The binder covered a face of β-strands and the loops around its rim on a DUF3558 domain-containing protein from Actinophytocola. In the strands, nonpolar side chains lay among serines, threonines and acidic residues, while the loops added exposed leucines and further aspartates. The binder was a nanobody (VHH), which met this surface mainly through its third complementarity-determining region (CDR3), with CDR1 and CDR2 alongside.

Target sequence: MTAAVLGVATLGALVACDSATEGQPKPTETGSQSSETSSEPTTSESEEPEYSLARLCELLSSDEAEELGGSAEGEKGNSLRDGHAICTWENETSLMVGFQEGVTTANVDTGPSITNTPTEIDGLPAVQSLNTDTVVSCDVLVDLPSGRLVHATAGVLSAGEGKYDPCEVANQMANLIIPRVKDQ

Starting binder sequence: QVQLVETGGGLVQPGGSLRLSCTASGFTFSDFHMNWVRQAPGKGLEWLSLISADGSKTSYADSVKGRFTISRDNAKNTLYLQMNSLQPDDTAVYFCARGVDPFTVNREQYFDHWGQGTQVTVSS

Structure prediction before any mutation:
């Protein structure tokens, strides 16, 4: 029963071992690797196209958006009228992409502050629409073969004043985006 | 981070008035058009009014023209809606929405951010 004392003493000594226990409470293993991984390499992932009009914020990479004066990450938005989706990248410029159905470049707005210039993006009919009203912006509107209208918009924000031409930015944006989605 | 916070809603009797405010942060307020929209119970969003970035131009839906007045104070990053002659049909949640330039097709209005809304109830 003095041997029971031995248990007590060992208990006290074990405290030192416990002092080491805090070192590695991290979920080391690859719980992330739980993996599922080996079952992951199924082909189902490969069916989805790299680019899609259903994933508007992925149509520009972070580097591409930043080169055009936008933010690295896009942000989702919507039309006020019918709720159709858009994506925006905002920093020194405000970049926007979206698409509509049931309209074409023939429906582009006109007005005293609006200058419309017929053009072409990746061989597709397009219109460049410059608006010099209160906030200068430029839209490039492109008729896809599917009957969808893609719009790529650039506005120059106060932080980007004097650094960007909105129509040059919108055209560069359209030239990146349209080849990625023209079959959609 | 863009934030819009609406205040000034409440209960008012028919014929009464309210003034809504929307305080903006996380972006350069004066770079953007601003809008008021509302949603009545069980209904979709209804656009009410737009004011241009510099405040020089306004437009209104026919349902509120002559009763509502949109204004902005760019120095205070605040948007306002003065609502007069309120009727029970004006009962809704009111939101401010930051506009993206609308000059693509058919003067479509886009927004990428809106607030949580403020309740307006017109009832005796």
């Amino acid at each position: 029963m003095t041997a029971a004392v031995l248990g007590v003493a060992t208990l006290g000594a074990l405290v030192a071992c416990d002092s080491a226990t805090e070192g590695q409470p991290k979920p080391t293993e690859t719980g992330s690797q739980s993996s599922e991984t080996s079952s992951e390499p199924t082909t189902s992932e490969s069916e989805e196209p790299e680019y899609s009009l259903a994933r508007l914020c992925e149509l520009l990479s972070s580097d591409e958006a930043e080169e055009l004066g936008g933010s690295a990450e896009g942000e989702k938005g919507n039309s006020l009228r019918d709720g159709h989706a858009i994506c925006t990248w905002e920093n020194e410029t405000s970049l926007m992409v979206g698409f509509q159905e049931g309209v074409t470049t023939a429906n582009v707005d006109t007005g005293p502050s609006i200058t419309n210039t017929p053009t072409e993006i990746d061989g597709l009919p397009a219109v460049q629409s410059l608006n010099t009203d209160t906030v200068v912006s430029c839209d490039v509107l492109v008729d896809l073969p599917s009957g969808r209208l893609v719009h790529a918009t650039a506005g120059v924000l106060s932080a980007g004043e004097g650094k960007y031409d909105p129509c040059e930015v919108a055209n560069q944006m359209a030239n990146l985006i349209i080849p990625r989605v023209k079959d959609q | 981070q863009v934030q819009l916070v609406e205040t000034g809603g409440g209960l008012v009797q028919p014929g009464g008035s309210l003034r809504l405010s929307c305080t903006a942060s996380g972006f350069t307020f004066s770079d953007f058009h601003m809008n008021w929209v509302r949603q009545a119970p069980g209904k979709g969003l209804e656009w009410l009014s737009l004011i241009s970035a510099d405040g020089s131009k306004t437009s209104y839906a026919d349902s509120v023209k002559g009763r509502f007045t949109i204004s902005r104070d760019n120095a205070k990053n605040t948007l306002y809606l003065q609502m007069n002659s309120l009727q029970p049909d004006d009962t809704a949640v009111y939101f401010c929405a930051r506009g993206v330039d609308p000059f693509t097709v058919n003067r479509e209005q886009y927004f990428d951010h809106w607030g949580q809304g403020t309740q307006v109830t017109v009832s005796s």

All structures were predicted, and the effect of each edit was inferred from them by computation rather than measured. Residues were numbered sequentially along each chain, without an antibody numbering scheme. Each variant was made from the running best, initially the starting design, and compared with it.

## Variant 1: Q109P

Q109P left the nanobody a weaker binder in the prediction. In CDR3, Gln109 had rested against target Leu80, and their backbones had shared a hydrogen bond. Proline lacks an amide hydrogen and restricts the backbone, so it may have distorted this stretch, but the variant could not be placed reliably on the target. The edit was dropped.

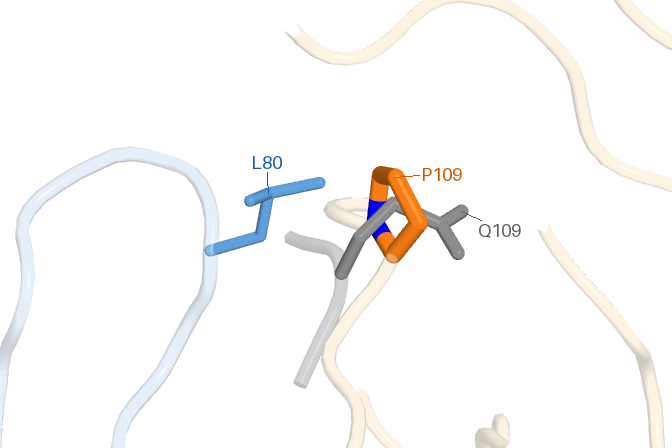
Q109P beside target Leu80, with the old side chain in gray, the new one in orange and the target in blue. These views use one predicted model apiece and draw its polar contacts as dashes; the text goes by what most predictions agree on, which may be fewer bonds.

## Variant 2: D31Y

Predicted binding with D31Y worsened sharply. Asp31 in CDR1 had touched target Leu157 and Ser158, hydrogen bonding to the serine's side chain and backbone. A bulky aromatic ring probably could not replace the compact carboxylate there, although no dependable pose was available to confirm this. Asp31 was kept.

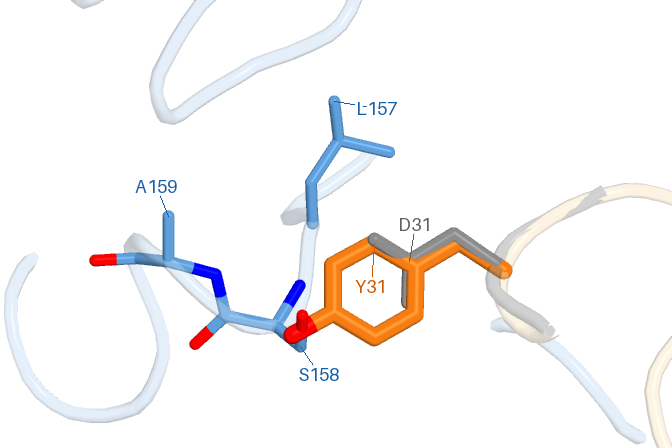
D31Y, laid onto the earlier design's pose, with target Leu157, Ser158 and Ala159.

## Variant 3: D31H/F103G/Y110M

Under D31H/F103G/Y110M, modelled binding to the target was far worse. Besides replacing Asp31, the edits removed aromatic rings from CDR3. Phe103 had contacted target Asn131, and Tyr110 had lain among target Ser79, His84, Ile86, Met96 and His151, hydrogen bonding to the histidines. Glycine and methionine probably filled these spaces poorly, but the pose was uncertain and no single edit could be blamed. The set was discarded.

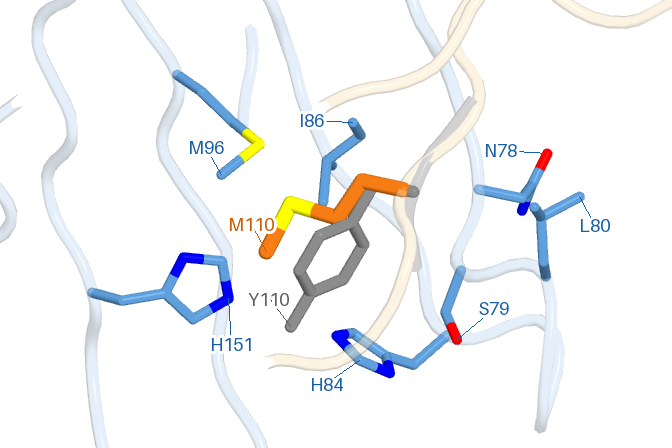
Y110M, laid onto the earlier design's pose, with target residues including His84, Ile86, Met96 and His151.

## Variant 4: R98H/Q109F/H113K

The binder received R98H/Q109F/H113K, and the computed outcome was a steep decline in binding. In CDR3, Arg98 had formed a salt bridge with target Glu90, Gln109 had met target Leu80, and His113 had hydrogen bonded to target Glu75. Histidine, shorter than arginine and mostly neutral, was unlikely to preserve the bridge. Without a trustworthy pose or separate tests, the cause remained open, and the starting design stood.

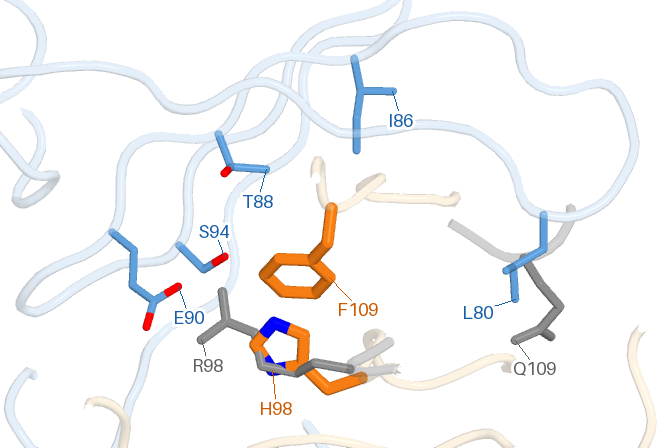
Q109F and R98H, laid onto the earlier design's pose, with target residues including Leu80, Thr88 and Glu90.

## Variant 5: H33Q/D101P/D112L

With H33Q/D101P/D112L, the binder was expected to bind much more tightly. Asp112 in CDR3 had hydrogen bonded to target Thr88 but sat near the like charge of target Glu90. Leucine instead packed against target Gly77, Ile86 and Thr88, plausibly exchanging repulsion for nonpolar contact. Pro101 gave up a hydrogen bond to target Ser137 and only grazed the surface, while Gln33 in CDR1 lost the histidine's contact with target Val135.

The pose shifted, so that binder Phe103 replaced Tyr110 against target Met96 and framework Trp114 reached target Leu80. The gain could not be assigned to any one edit, and all three entered the new running best.

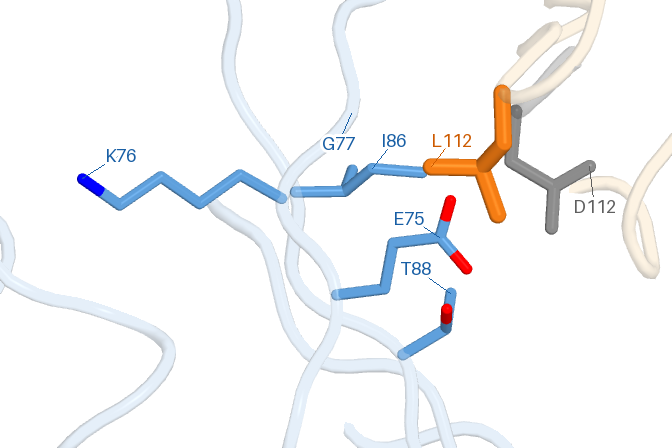
D112L, with the old binder laid onto the new pose, beside target residues including Gly77, Ile86 and Thr88.

## Variant 6: S59R

Predicted engagement of the target by the S59R variant intensified. Ser59 in CDR2 had made no lasting contact, whereas arginine formed a salt bridge with target Asp133. Its length and positive charge apparently suited this acidic loop. Binder Leu112 also gained contact with target Lys76, and S59R was carried forward.

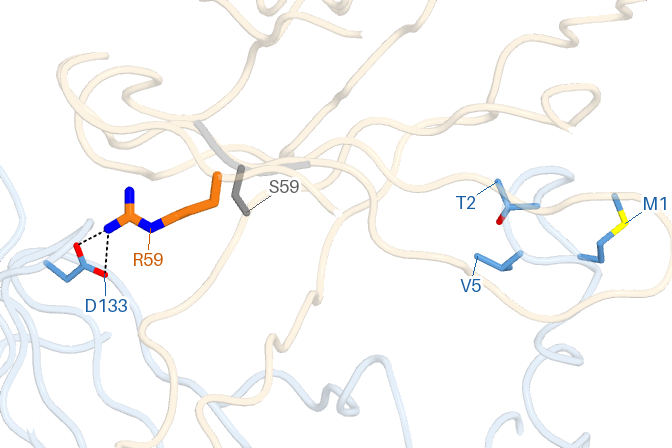
S59R with target Asp133, Met1, Thr2 and Val5.

## Variant 7: T104R

T104R left the binder with weaker predicted affinity. Thr104 in CDR3 had hydrogen bonded through its hydroxyl to target Ser129 and Asp139, and through its backbone to target Asp109 and Asp139. Arginine kept the backbone bonds and reached target Ser137 and Leu141, but the hydroxyl's bonds were gone. A close polar fit seemed to matter more here than added reach or charge, and Thr104 was retained.

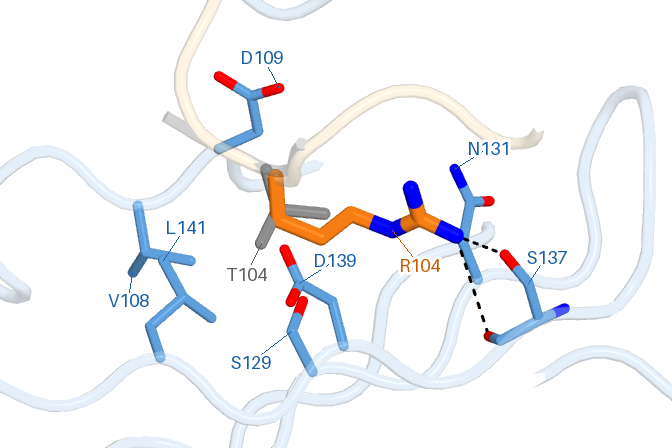
T104R, with the old binder laid onto the new pose, among target residues including Ser129, Ser137 and Asp139.

## Variant 8: A53L

Modelled binding with A53L held about level. Ala53 in CDR2 had only brushed target Thr134, and the larger leucine settled against target Val135. This nonpolar contact at the rim may have buried too little surface to matter. The edit was not adopted.

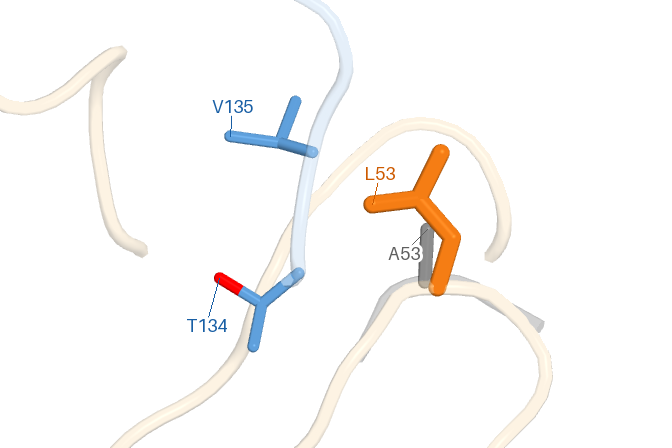
A53L beside target Thr134 and Val135.

## Variant 9: P101N/T104V/V105E

Under P101N/T104V/V105E, computed binding was much worse. Val105 in CDR3 had occupied a largely nonpolar pocket formed by target Val103, Asn107, Val108, Leu141, Leu149 and His151. Glutamate, costly to bury, lay outside it and scarcely reached target Asp109. Binder Val104 lost the threonine's hydrogen bonds, while Asn101 touched target Ser137 as proline had in the running best. The pose moved, and the contacts implicated binder positions 104 and 105 without separating them. None of the edits was kept.

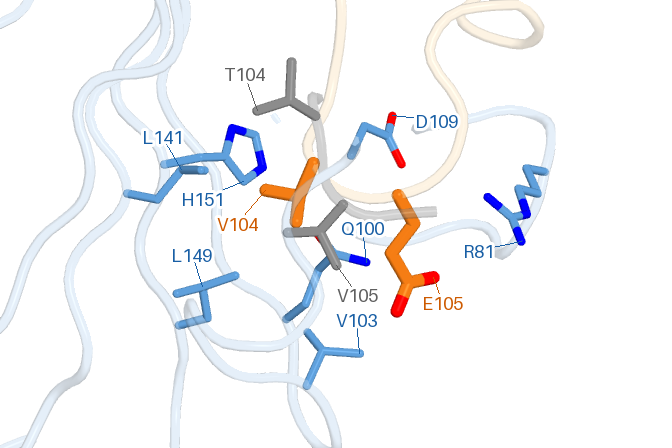
V105E and T104V with target residues including Val103, Asp109, Leu141 and Leu149.

## Variant 10: T104V

A single edit, T104V, was made to the binder, and the predicted outcome was a decline in binding. Valine resembles threonine in shape but carries a methyl in place of the hydroxyl. The hydrogen bonds to target Asp109, Ser129 and Asp139 disappeared, the pose shifted, and binder Phe103 and Val105 lost some packing. Together with T104R, this suggested that the hydroxyl helped to seat the loop. The running best was unchanged.

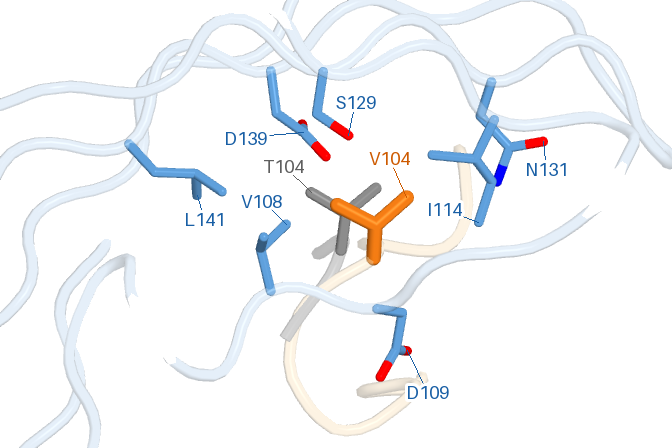
T104V among target residues including Asp109, Ser129, Asn131 and Asp139.

## Variant 11: R107K

With R107K, the binder was expected to bind about as tightly as before. Arg107 in CDR3 had formed salt bridges with target Asp109 and Asp133. Lysine made neither, but its backbone and that of binder Asn106 hydrogen bonded to target Asp109. Either these bonds compensated or the bridges had contributed little. Arg107 stayed.

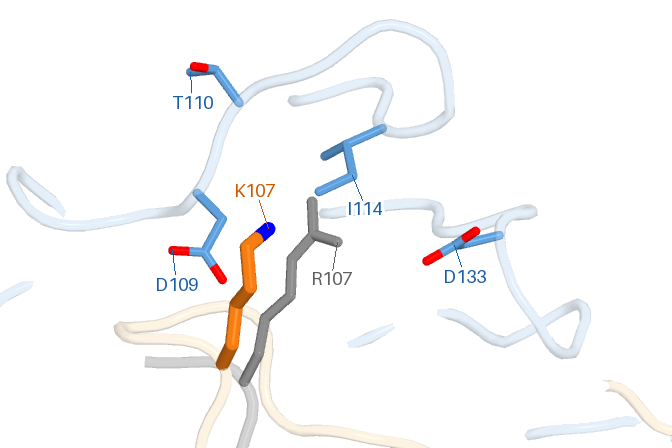
R107K with target Asp109, Thr110, Ile114 and Asp133.

## Variant 12: E108L

Modelled engagement of the target by the E108L variant persisted essentially unchanged. Glu108 in CDR3 had hydrogen bonded to target Ser79 while lying near the like charge of target Asp82. Leucine lost both interactions and leaned on target Gln100, so gains and losses may have cancelled. The backbone bond between binder Gln109 and target Leu80 also went, as others formed to target Asp109. The edit was set aside.

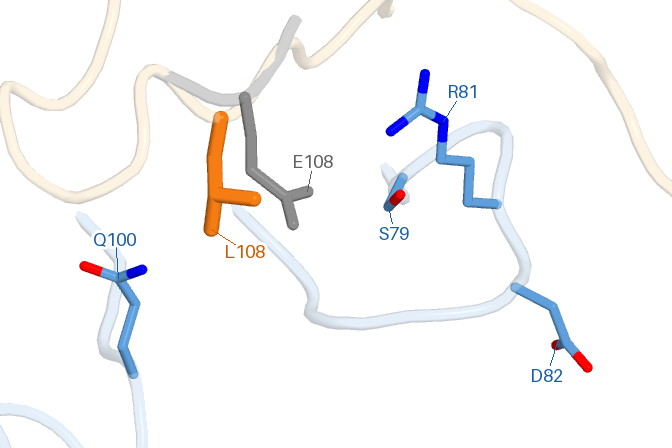
E108L with target Ser79, Arg81, Asp82 and Gln100.

## Variant 13: D31I/V105T/Q109P

D31I/V105T/Q109P left the nanobody a far weaker binder by prediction. Isoleucine could not reproduce the side-chain hydrogen bonds from binder Asp31 to target Ser158, threonine added polarity where binder Val105 had filled its pocket, and Q109P had already been unfavorable alone. No reliable pose emerged to show how these effects combined, and the variant was discarded.

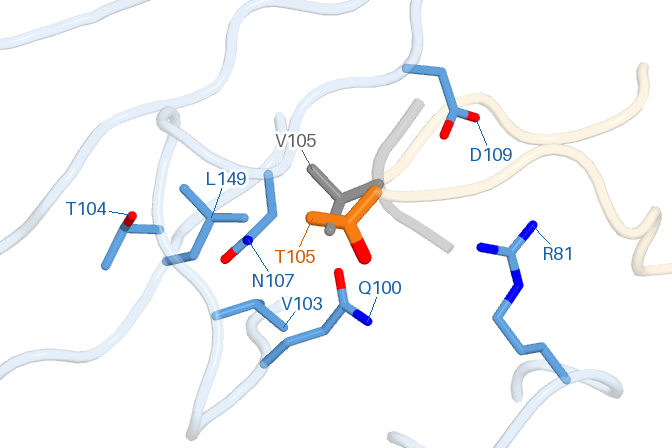
V105T with target residues including Gln100, Val103, Asn107 and Leu149.

## Variant 14: F32V/R107Y/H113K

Computed binding with F32V/R107Y/H113K worsened greatly. Phe32 in CDR1 had lain against target Glu90 and Leu157, and binder His113 had hydrogen bonded to target Glu75. Neither replacement held a steady contact, even though lysine offered a charge complementary to the glutamate. Binder Tyr107 stayed against target Asp109 without the arginine's salt bridges. The losses at binder positions 32 and 113 were plausible causes, though neither was isolated. The running best remained in place.

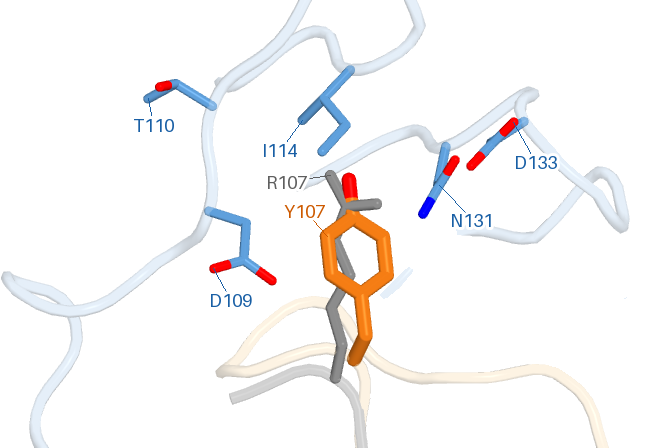
R107Y with target residues including Asp109, Asn131 and Asp133.

## Variant 15: T104V/V105E/E108Q

Under T104V/V105E/E108Q, predicted binding to the target was far worse. In a shifted pose, binder Val104 and Glu105 merely skimmed target Asp109, Gln108 lacked the hydrogen bond to target Ser79, and binder Phe103 parted from target Met96 and Gly98. As in variant 9, the decline exceeded that of T104V alone, consistent with a penalty for bringing charge to the nonpolar pocket, although V105E was never tried singly. The edits were rejected.

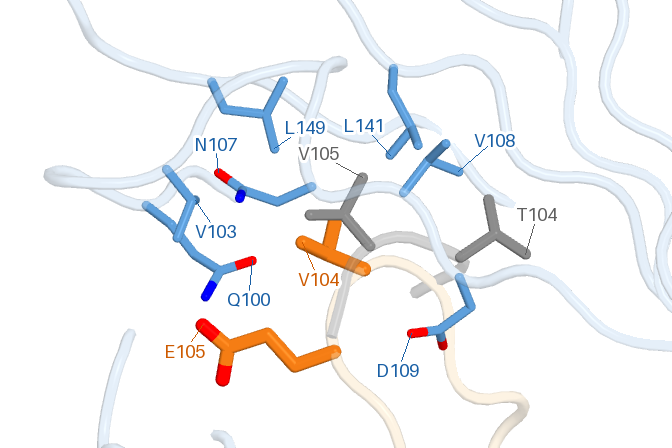
T104V and V105E with target residues including Val103, Val108, Asp109 and Leu141.

## Variant 16: H113N

The binder received H113N, and the computed outcome was an improvement in binding. At the end of CDR3, the smaller asparagine kept the hydrogen bond to target Glu75 without the histidine's packing. Binder Arg98 switched its salt bridge from target Glu90 to Glu75, and binder Lys57 and Glu108 gained packing as Trp47 and Leu50 lost some. A compact, neutral amide may have left room for the arginine, though the contacts did not establish this. The variant became the running best.

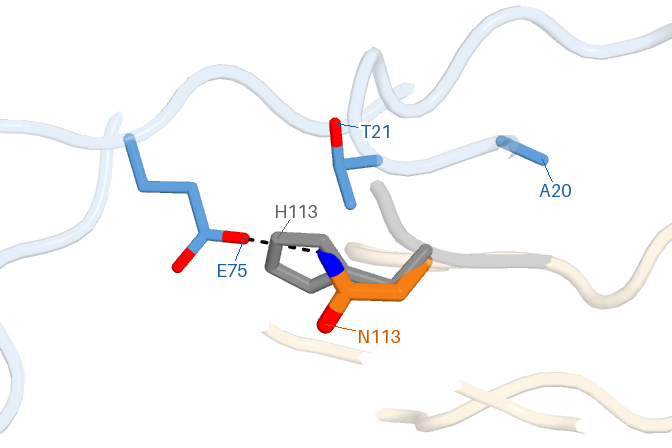
H113N, with the old binder laid onto the new pose, beside target Glu75, Ala20 and Thr21.

## The resulting design

The best design overall carried H33Q/S59R/D101P/D112L/H113N. It was predicted to bind far better than the starting design, with a confidently modelled interface.

Final binder sequence: QVQLVETGGGLVQPGGSLRLSCTASGFTFSDFQMNWVRQAPGKGLEWLSLISADGSKTRYADSVKGRFTISRDNAKNTLYLQMNSLQPDDTAVYFCARGVPPFTVNREQYFLNWGQGTQVTVSS

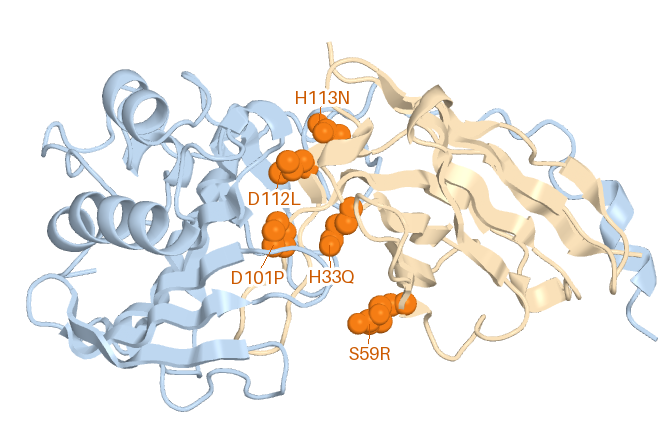
The whole final complex, with the target in pale blue, the binder in pale orange and side chains that differ from the start as orange spheres.

The predictions favored a binder whose CDR3 combined nonpolar packing with well-placed hydrogen bonds. Aromatic Phe103 covered target Ile86, Met96 and His151, and Tyr110 lay along target His84 and Ile86. Thr104 supplied a small hydroxyl side chain for target Ser129 and Asp139, while nonpolar Val105 filled the pocket by target Leu141 and Leu149. Near target Thr88 and Glu90, uncharged Leu112 was favored, at least in company with binder Gln33 and Pro101.

Around this center, the target's acidic residues were matched by long cationic side chains or compact hydrogen-bond donors: binder Lys57 and Arg59 at target Asp133, and binder Arg98 and Asn113 at target Glu75. In CDR1, the Asp31 carboxylate and Phe32 ring held target Ser158 and Leu157. Binder positions 53, 107 and 108 each tolerated a substitution without benefit.

The predictions argued against tyrosine at binder position 31, proline at 109 and loss of the hydroxyl at 104. Less directly, because the evidence came from combined edits, they also disfavored polar or charged residues at 105, lysine at 113, and removal of the aromatic rings at 32, 103 and 110.